The target is a bacterial DUF4159 domain-containing protein, or possibly one domain of it: MTERPPRDGFIVARVKYGGGGDWYGNKTSLGNLLDALSQRTAVKVASDREETVEIMDKEFFNFPFLWMSGHGNVRFTRKEAQRLRQHLTSGGFLFADDDYGMDKSFREQMKQVFPDKEFVELPFTHPIYHSFYDLSNGPPKIHEHDGLPPRGYAIVHDGRVVVFYTHEADIGDGLEDPEIHGDPPEKREEAMKMAINVVLYSLTN

The starting design is a 72-residue minibinder: GEAEKLRELRGFSEKLAAAELTDPRLKYLAFKIITLFPIYEAAVKGNDPEKDFLAAAISRYKKEFLDHAASQ

In silico complex, binder last:
Amino acid sequence: MTERPPRDGFIVARVKYGGGGDWYGNKTSLGNLLDALSQRTAVKVASDREETVEIMDKEFFNFPFLWMSGHGNVRFTRKEAQRLRQHLTSGGFLFADDDYGMDKSFREQMKQVFPDKEFVELPFTHPIYHSFYDLSNGPPKIHEHDGLPPRGYAIVHDGRVVVFYTHEADIGDGLEDPEIHGDPPEKREEAMKMAINVVLYSLTN
Amino acid sequence: GEAEKLRELRGFSEKLAAAELTDPRLKYLAFKIITLFPIYEAAVKGNDPEKDFLAAAISRYKKEFLDHAASQ
């Protein structure tokens, strides 16, 4: 059965991945992102909440912008890795955020997707940090994990960033409703600015 | 001119919004064009400095779309 692209706006799909990790976390984050996109930018959003997709779903290729986050293990089957590679090389984009605990397994699984590529840290002058807001200091530090600085990593295919991955930042927690983590308003705003930048960058890259 | 470009890209965006597409490459190019066009239109109306960048991005995607569709 033929799948149709989104007609009237931006949509984000949360990837339901295997391996035991908590793909379902940050339940309010993506709705808040969609709301902020529609209020702060000229982006039309297709819905007030995200979709959830498994990589093997027929509908998978209907979702150009993918979100992943979690604290635990990520696992892709070989076929899932092949389909995710097809998605990303066809013009798709993956925004992944480590909630602390996902990093090692996520990087290992992404080697199945792009065996010939590495995650590289993007300099703060990279357009992703300036696509809508001017984030001269790079990704924000929302929560402390191992005391490391927040970093934004990318996989690049044919000159295009296809994966943006934030580590030691916890953007997802910063996007949640204020009562969930008790994050100060300024930290929540920093997370929102980073996420809006990622979306706008993905549309023009 | 600017007005002609706006009409061209609006027309193409509207055509894509009505299309039934199966190929992921065409789907994602259409998605980007459809999503960017209202941003471009607003930038033109406001005479925002980013309007030329947005026109170039949408035009690049249009060319890629047409080239890929022709190869199908």

Binder helix 2 lies across a largely nonpolar site formed by target Phe10, Phe61, Pro64, Ser90 to Gly92 and Leu203. Helix 3 meets the end of the target chain, Leu203 to Asn205. All structures and outcomes here are computational predictions, not laboratory measurements. Each variant is compared with its parent, the best design up to that point.

The first variant, Lys27Arg, replaces a helix 2 lysine that hydrogen-bonds to target Asn62. Once it is introduced, the predicted interaction weakens. Arginine keeps the hydrogen bond and the positive charge and also rests against Asn62, so the contacts do not explain the loss. The starting design remains the parent.

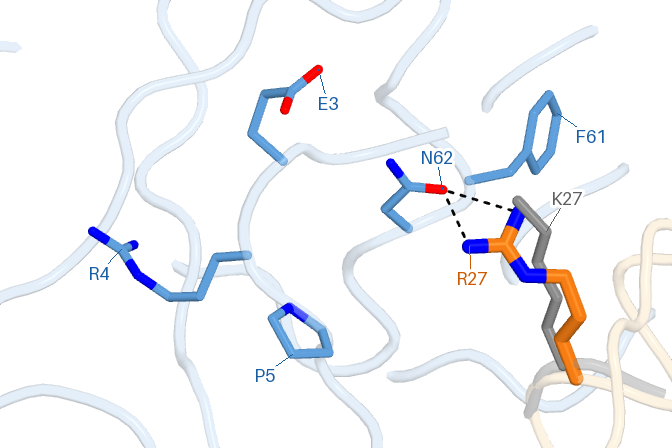
Lys27Arg beside target Arg4, Phe61 and Asn62, with the old side chain gray, the new one orange and target residues blue. Dashes in these pictures mark polar contacts in a single prediction; only those that persist from model to model count as bonds in the text.

Pro24Ala/Phe53Leu changes a helix 2 proline lying against target Phe61 and a helix 3 ring lying against target Thr204. The predicted consequence is weakened binding, and neither replacement is kept. Ala24 only grazes target Phe61 and Ser90, and Leu53 makes no lasting contact, although binder Tyr61 gains a hydrogen bond to the Thr204 backbone. Reduced packing is the likely cost, and it could arise at either position.

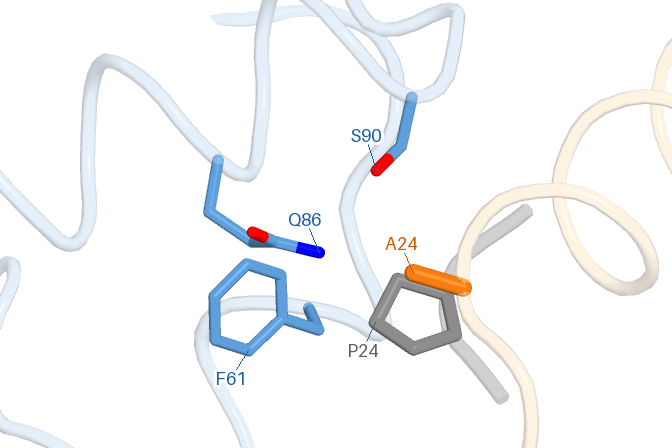
Pro24Ala near target Phe61, Gln86 and Ser90.

Tyr61His alters a helix 3 tyrosine that hydrogen-bonds to the backbone of target Leu203 and Asn205. With this replacement, the binder is predicted to hold the target more tightly. Histidine retains the bond to Leu203 and packs against Asn205, while binder Ala57 comes into contact with target Thr204. The shorter side chain may let helix 3 settle closer to the end of the target chain. This variant becomes the parent.

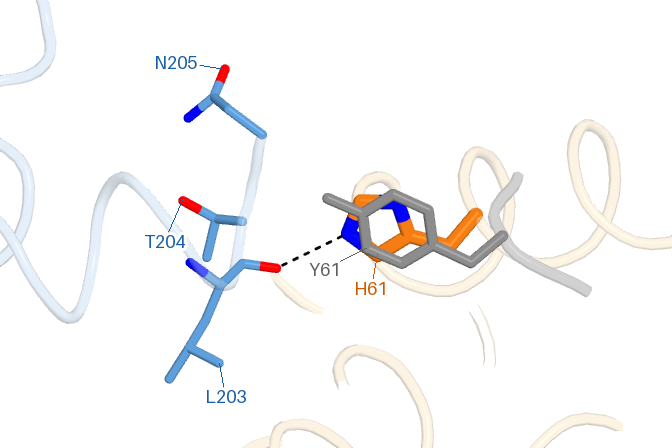
Tyr61His beside target Leu203, Thr204 and Asn205.

In Glu20Trp/Tyr28Ile, the original loop glutamate just brushes target Arg4. The helix 2 tyrosine sits in a pocket of target Phe61, Pro64, His87, Ser90, Gly91 and Gly92, hydrogen-bonding to His87 and the Phe61 backbone. The predicted outcome is essentially no change in affinity, and the parent stands. Trp20 lies against Arg4, while Ile28 loses Phe61 and His87 but keeps the rest of the pocket. Nonpolar packing may suffice at position 28, or the tryptophan may offset a loss there.

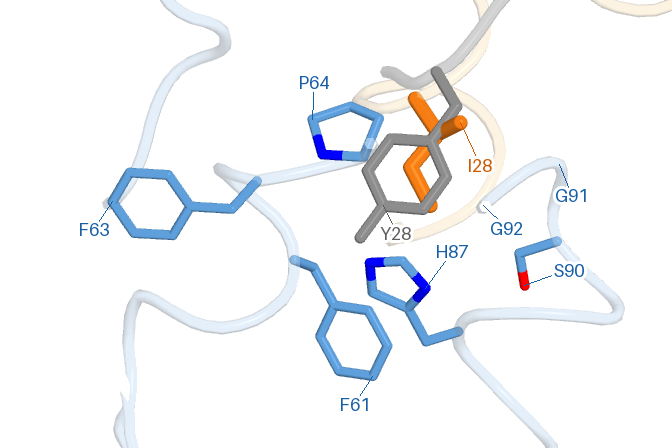
Tyr28Ile among target Phe61, Pro64, His87 and Ser90 to Gly92.

Tyr28Asn/Arg60His replaces the same pocket tyrosine along with a helix 3 arginine that hydrogen-bonds to the backbone of target Thr204. The modelled binding outlook is negative, and the pair is set aside. Asn28 bonds to the target Ser90 backbone but touches only Ser90 and Gly91, and His60 has no stable partner. An underfilled pocket, the lost arginine bond or both could be responsible.

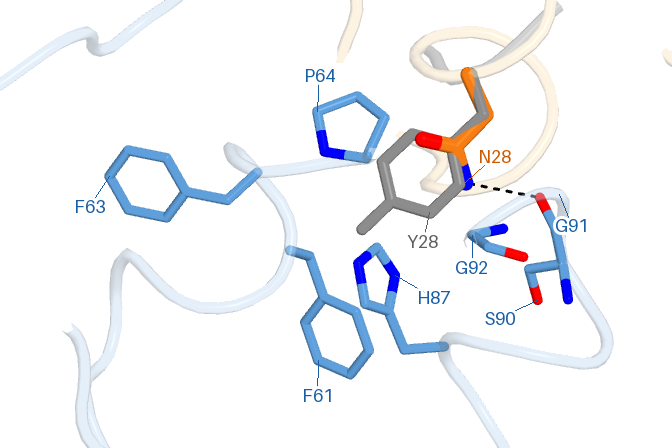
Tyr28Asn among target Phe61, Pro64, His87 and Ser90 to Gly92.

Arg25Glu/Phe31Trp falls within helix 2, where the arginine contacts target Ser90 and the phenylalanine lies among target Pro6, Phe10, Pro64 and Leu203. Once the pair is introduced, the computed interaction weakens, so the parent is retained. Both new residues keep those contacts, and Trp31 adds a hydrogen bond to the target Gly9 backbone, but binder Pro24 leaves target Phe61. The larger ring may shift the helix, although the charge reversal at position 25 could also contribute.

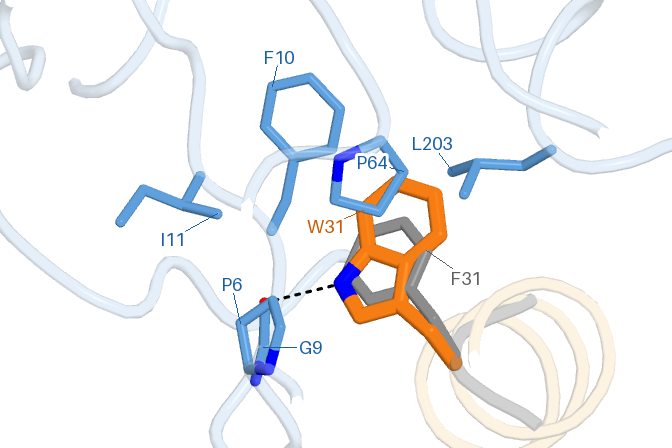
Phe31Trp near target Pro6, Gly9, Phe10, Pro64 and Leu203.

Phe31Val/Ala57Gln changes the ring in that same hydrophobic patch and the helix 3 alanine next to target Thr204. The predicted consequence is greatly weakened binding, and the variant is dropped. Val31 reaches target Pro6 and Pro64 but no longer Phe10 or Leu203. Gln57 scarcely meets Thr204, and binder Tyr28 loses its hydrogen bond to target His87. Valine is probably too short to cover the patch, and glutamine may fit poorly where alanine sits close to the target.

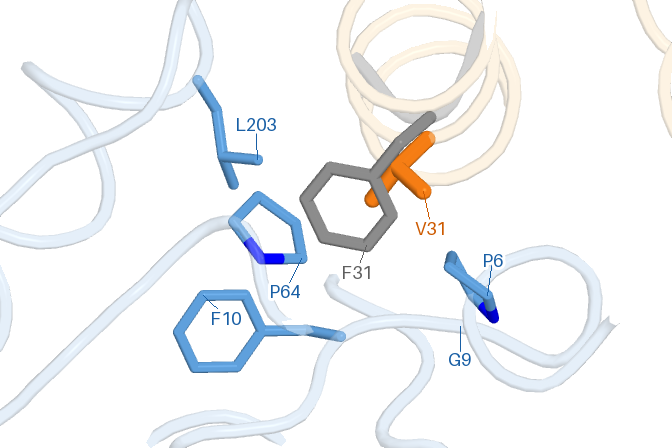
Phe31Val near target Pro6, Phe10, Pro64 and Leu203.

Glu20Arg reverses the charge of the loop residue that lightly touches target Arg4. With this replacement, the binder is expected to bind about as before. Arg20 makes no persistent contact, which suggests that any attraction between the glutamate and Arg4 contributes little. The parent keeps Glu20.

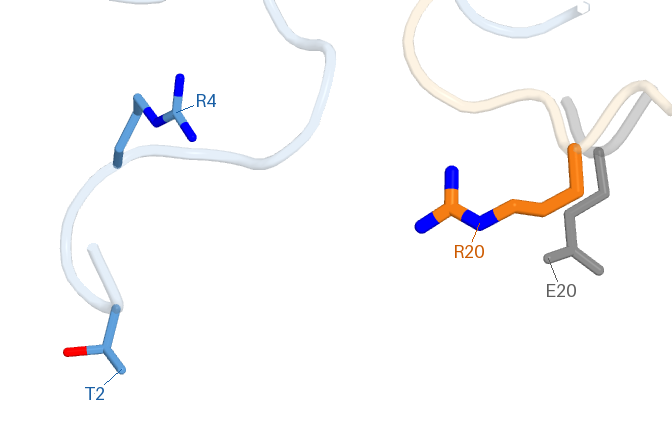
Glu20Arg near target Thr2 and Arg4.

Pro38Ile replaces a helix 2 proline resting on target Lys44. The predicted outcome is no appreciable change in affinity. Isoleucine rests on the same lysine, so either nonpolar side chain appears adequate at this edge of the site. The proline is retained.

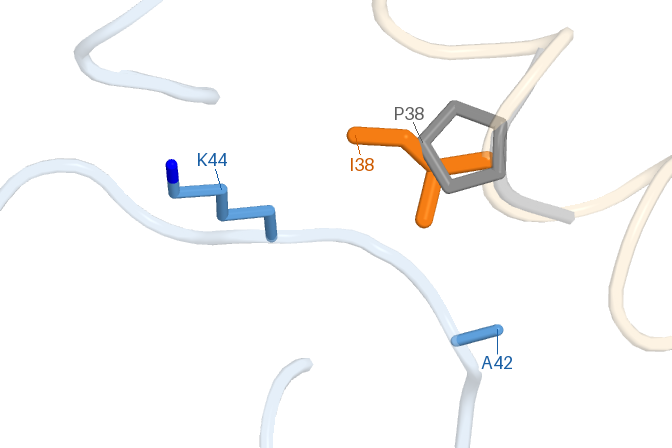
Pro38Ile beside target Ala42 and Lys44.

Tyr28Phe/Thr35Asn removes the hydroxyl from the tyrosine bonded to target Phe61 and His87, and replaces a helix 2 threonine touching target Leu203. The modelled binding outlook is positive, and this variant becomes the parent. Phe28 keeps all the pocket packing without the hydrogen bonds. Asn35 still meets Leu203, extends to target Gly9 and Phe10, and hydrogen-bonds to the Phe10 backbone, while binder Pro38 picks up target Ala42. An amide suits an exposed stretch of backbone, and the pocket may need the ring more than the hydroxyl, but the two effects are not separated.

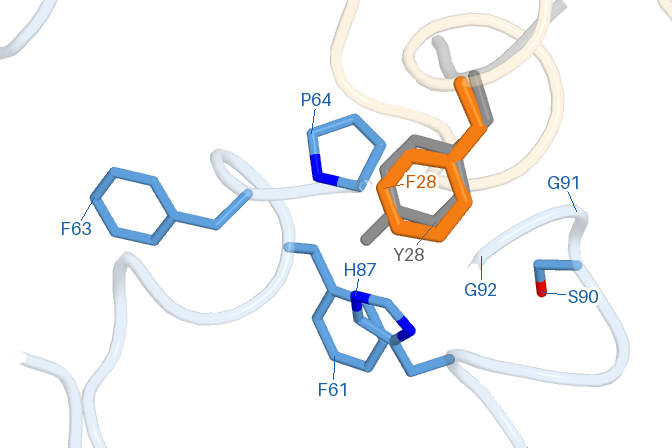
Tyr28Phe among target Phe61, Pro64, His87 and Ser90 to Gly92.

Leu16Glu changes a helix 1 leucine in marginal contact with target Arg7. Once it is introduced, the predicted interaction weakens, and the leucine stays. Glu16 forms no lasting contact with Arg7 despite their opposite charges, while binder Pro38 gains contact with target Lys44. These small shifts do not account for the result, though a charge in place of leucine might disturb the binder's own packing.

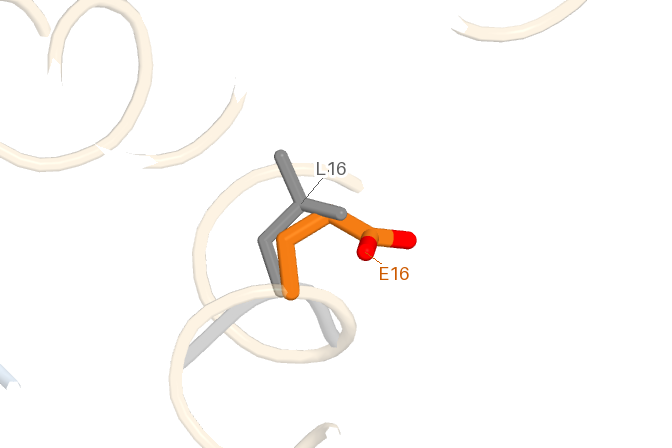
Leu16Glu, with no target residue close enough to be drawn.

Lys27His replaces the lysine that, in this parent, both touches and hydrogen-bonds to target Asn62. The predicted consequence is preserved binding, and the parent is unchanged. His27 lies against target Arg7 and Asn62, bonding to Arg7 and to the Asn62 backbone. These interactions may simply substitute for those of lysine. Since arginine fares worse and the mostly neutral histidine does not, positive charge alone seems not to govern this position.

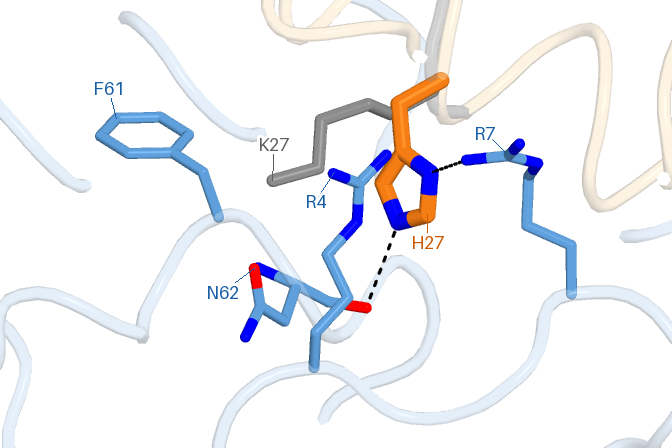
Lys27His near target Arg4, Arg7, Phe61 and Asn62.

Pro24Met/His61Thr alters the proline on target Phe61 and the histidine that bonds to the target Leu203 backbone and touches Asn205. With this pair, the binder is predicted to hold the target more loosely, and neither replacement is carried forward. Met24 spreads over target Phe61, Gln86 and Ser90, whereas Thr61 disengages. Binder Ile39 gains target Leu200, but binder Ala19 loses its backbone bond to target Arg7, and binder Lys32 releases target Gly91 and Leu203. Threonine may be too short to anchor helix 3, although an effect of the methionine cannot be excluded.

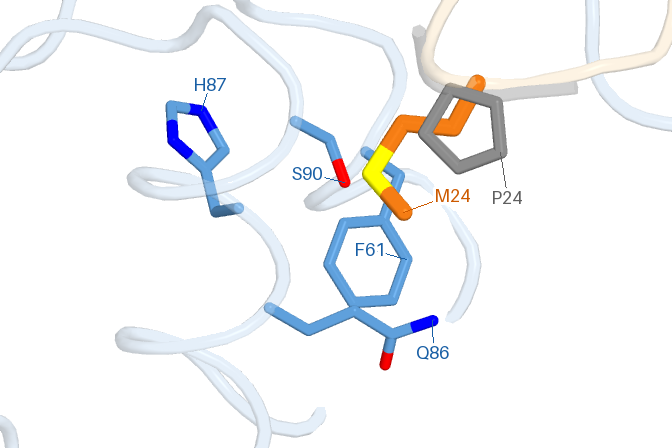
Pro24Met near target Phe61, Gln86, His87 and Ser90.

Pro24Ile changes only the proline that lies against target Phe61. The predicted outcome is little or no change in affinity, so Pro24 stays. Isoleucine reaches the same target residues as methionine. Binder Arg25 gains a hydrogen bond to the target Thr89 backbone, and binder Ile34 meets target Arg7. Extra contact here seems to add little, and the tolerance of a larger residue points to His61Thr as the likelier liability in the preceding variant.

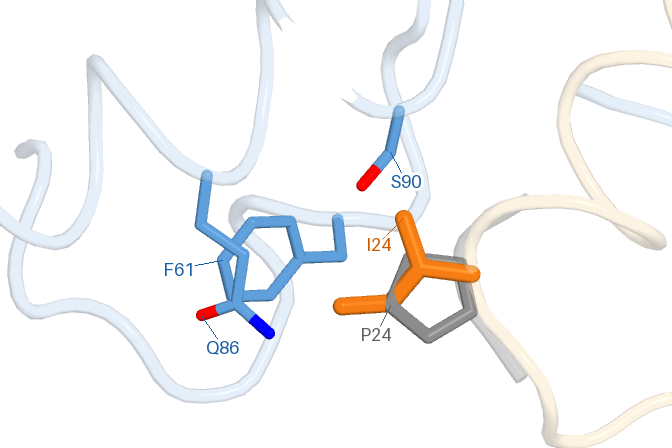
Pro24Ile near target Phe61, Gln86 and Ser90.

Phe28Tyr/Phe31Leu returns the hydroxyl to the pocket ring beside target Phe61 and His87, and replaces the ring lying on target Phe10, Pro64 and Leu203. The modelled binding outlook is negative, and both phenylalanines remain. Tyr28 recovers its earlier hydrogen bonds, but Leu31 touches only Pro64. Binder Ala19 and Lys32 also lose their respective contacts with target Arg7 and Leu203. As with valine, poor coverage of the hydrophobic patch is a plausible cause, though the tyrosine may share in the loss.

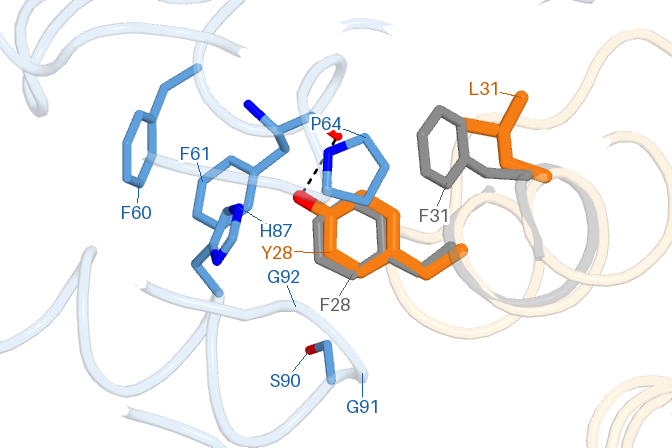
Phe28Tyr/Phe31Leu with target Phe61, Pro64, His87 and Ser90 to Gly92.

Leu54Phe enlarges a helix 3 residue that only skims target Thr204. With this replacement, the binder is expected to bind much as before, and the parent is kept. Phe54 packs against Thr204, while binder Lys32 loses contact with target Leu203. The changes may cancel, or both may be minor.

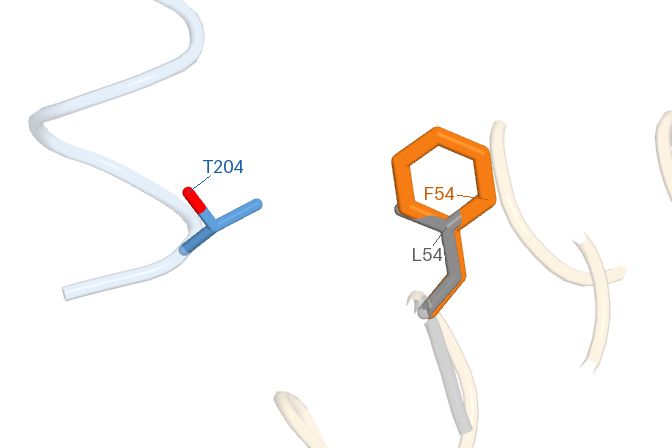
Leu54Phe beside target Thr204.

The best design overall is Tyr28Phe/Thr35Asn/Tyr61His, which has a confidently modelled interface and is predicted to bind far better than the starting design.

Its sequence is: GEAEKLRELRGFSEKLAAAELTDPRLKFLAFKIINLFPIYEAAVKGNDPEKDFLAAAISRHKKEFLDHAASQ

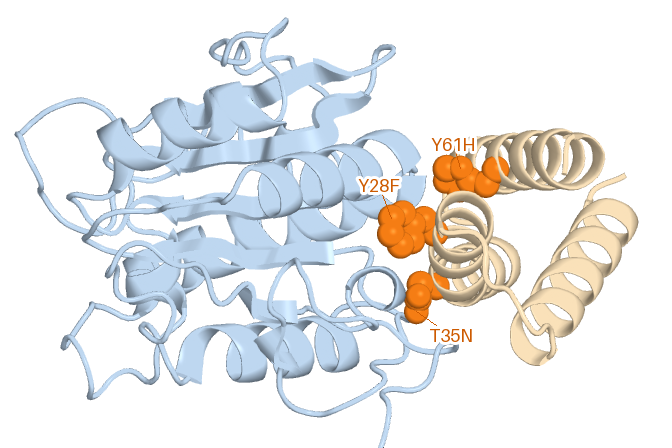
The final complex, with the target pale blue, the binder pale orange and the side chains that differ from the start shown as orange spheres.

Against this target, the predictions favor a helix that presents a nonpolar core, flanked by polar groups that reach the target's backbone. Binder position 28 suits a hydrophobic side chain in the pocket between target Phe61, Pro64, His87 and Ser90 to Gly92. The best design uses phenylalanine, and the tyrosine hydroxyl appears dispensable. Position 31 favors phenylalanine spanning target Phe10, Pro64 and Leu203. Variants with valine, leucine or tryptophan there all have weaker predicted binding, although each carries a second replacement.

Around that core, the favored arrangement pairs binder Asn35 with the backbone of target Phe10, binder His61 with that of Leu203, and binder Arg60 with that of Thr204, where binder Phe53 and the small Ala57 also pack. Lysine or histidine serves at position 27, beside target Asn62. Binder positions 20, 24, 38 and 54 accept the single replacements tried without predicted benefit, so added contact is not in itself an improvement. The predictions argue against arginine at 27 and glutamate at 16 and, less directly, against a small polar residue at 28 or side chains at 53, 60 and 61 that fall short of the end of the target chain.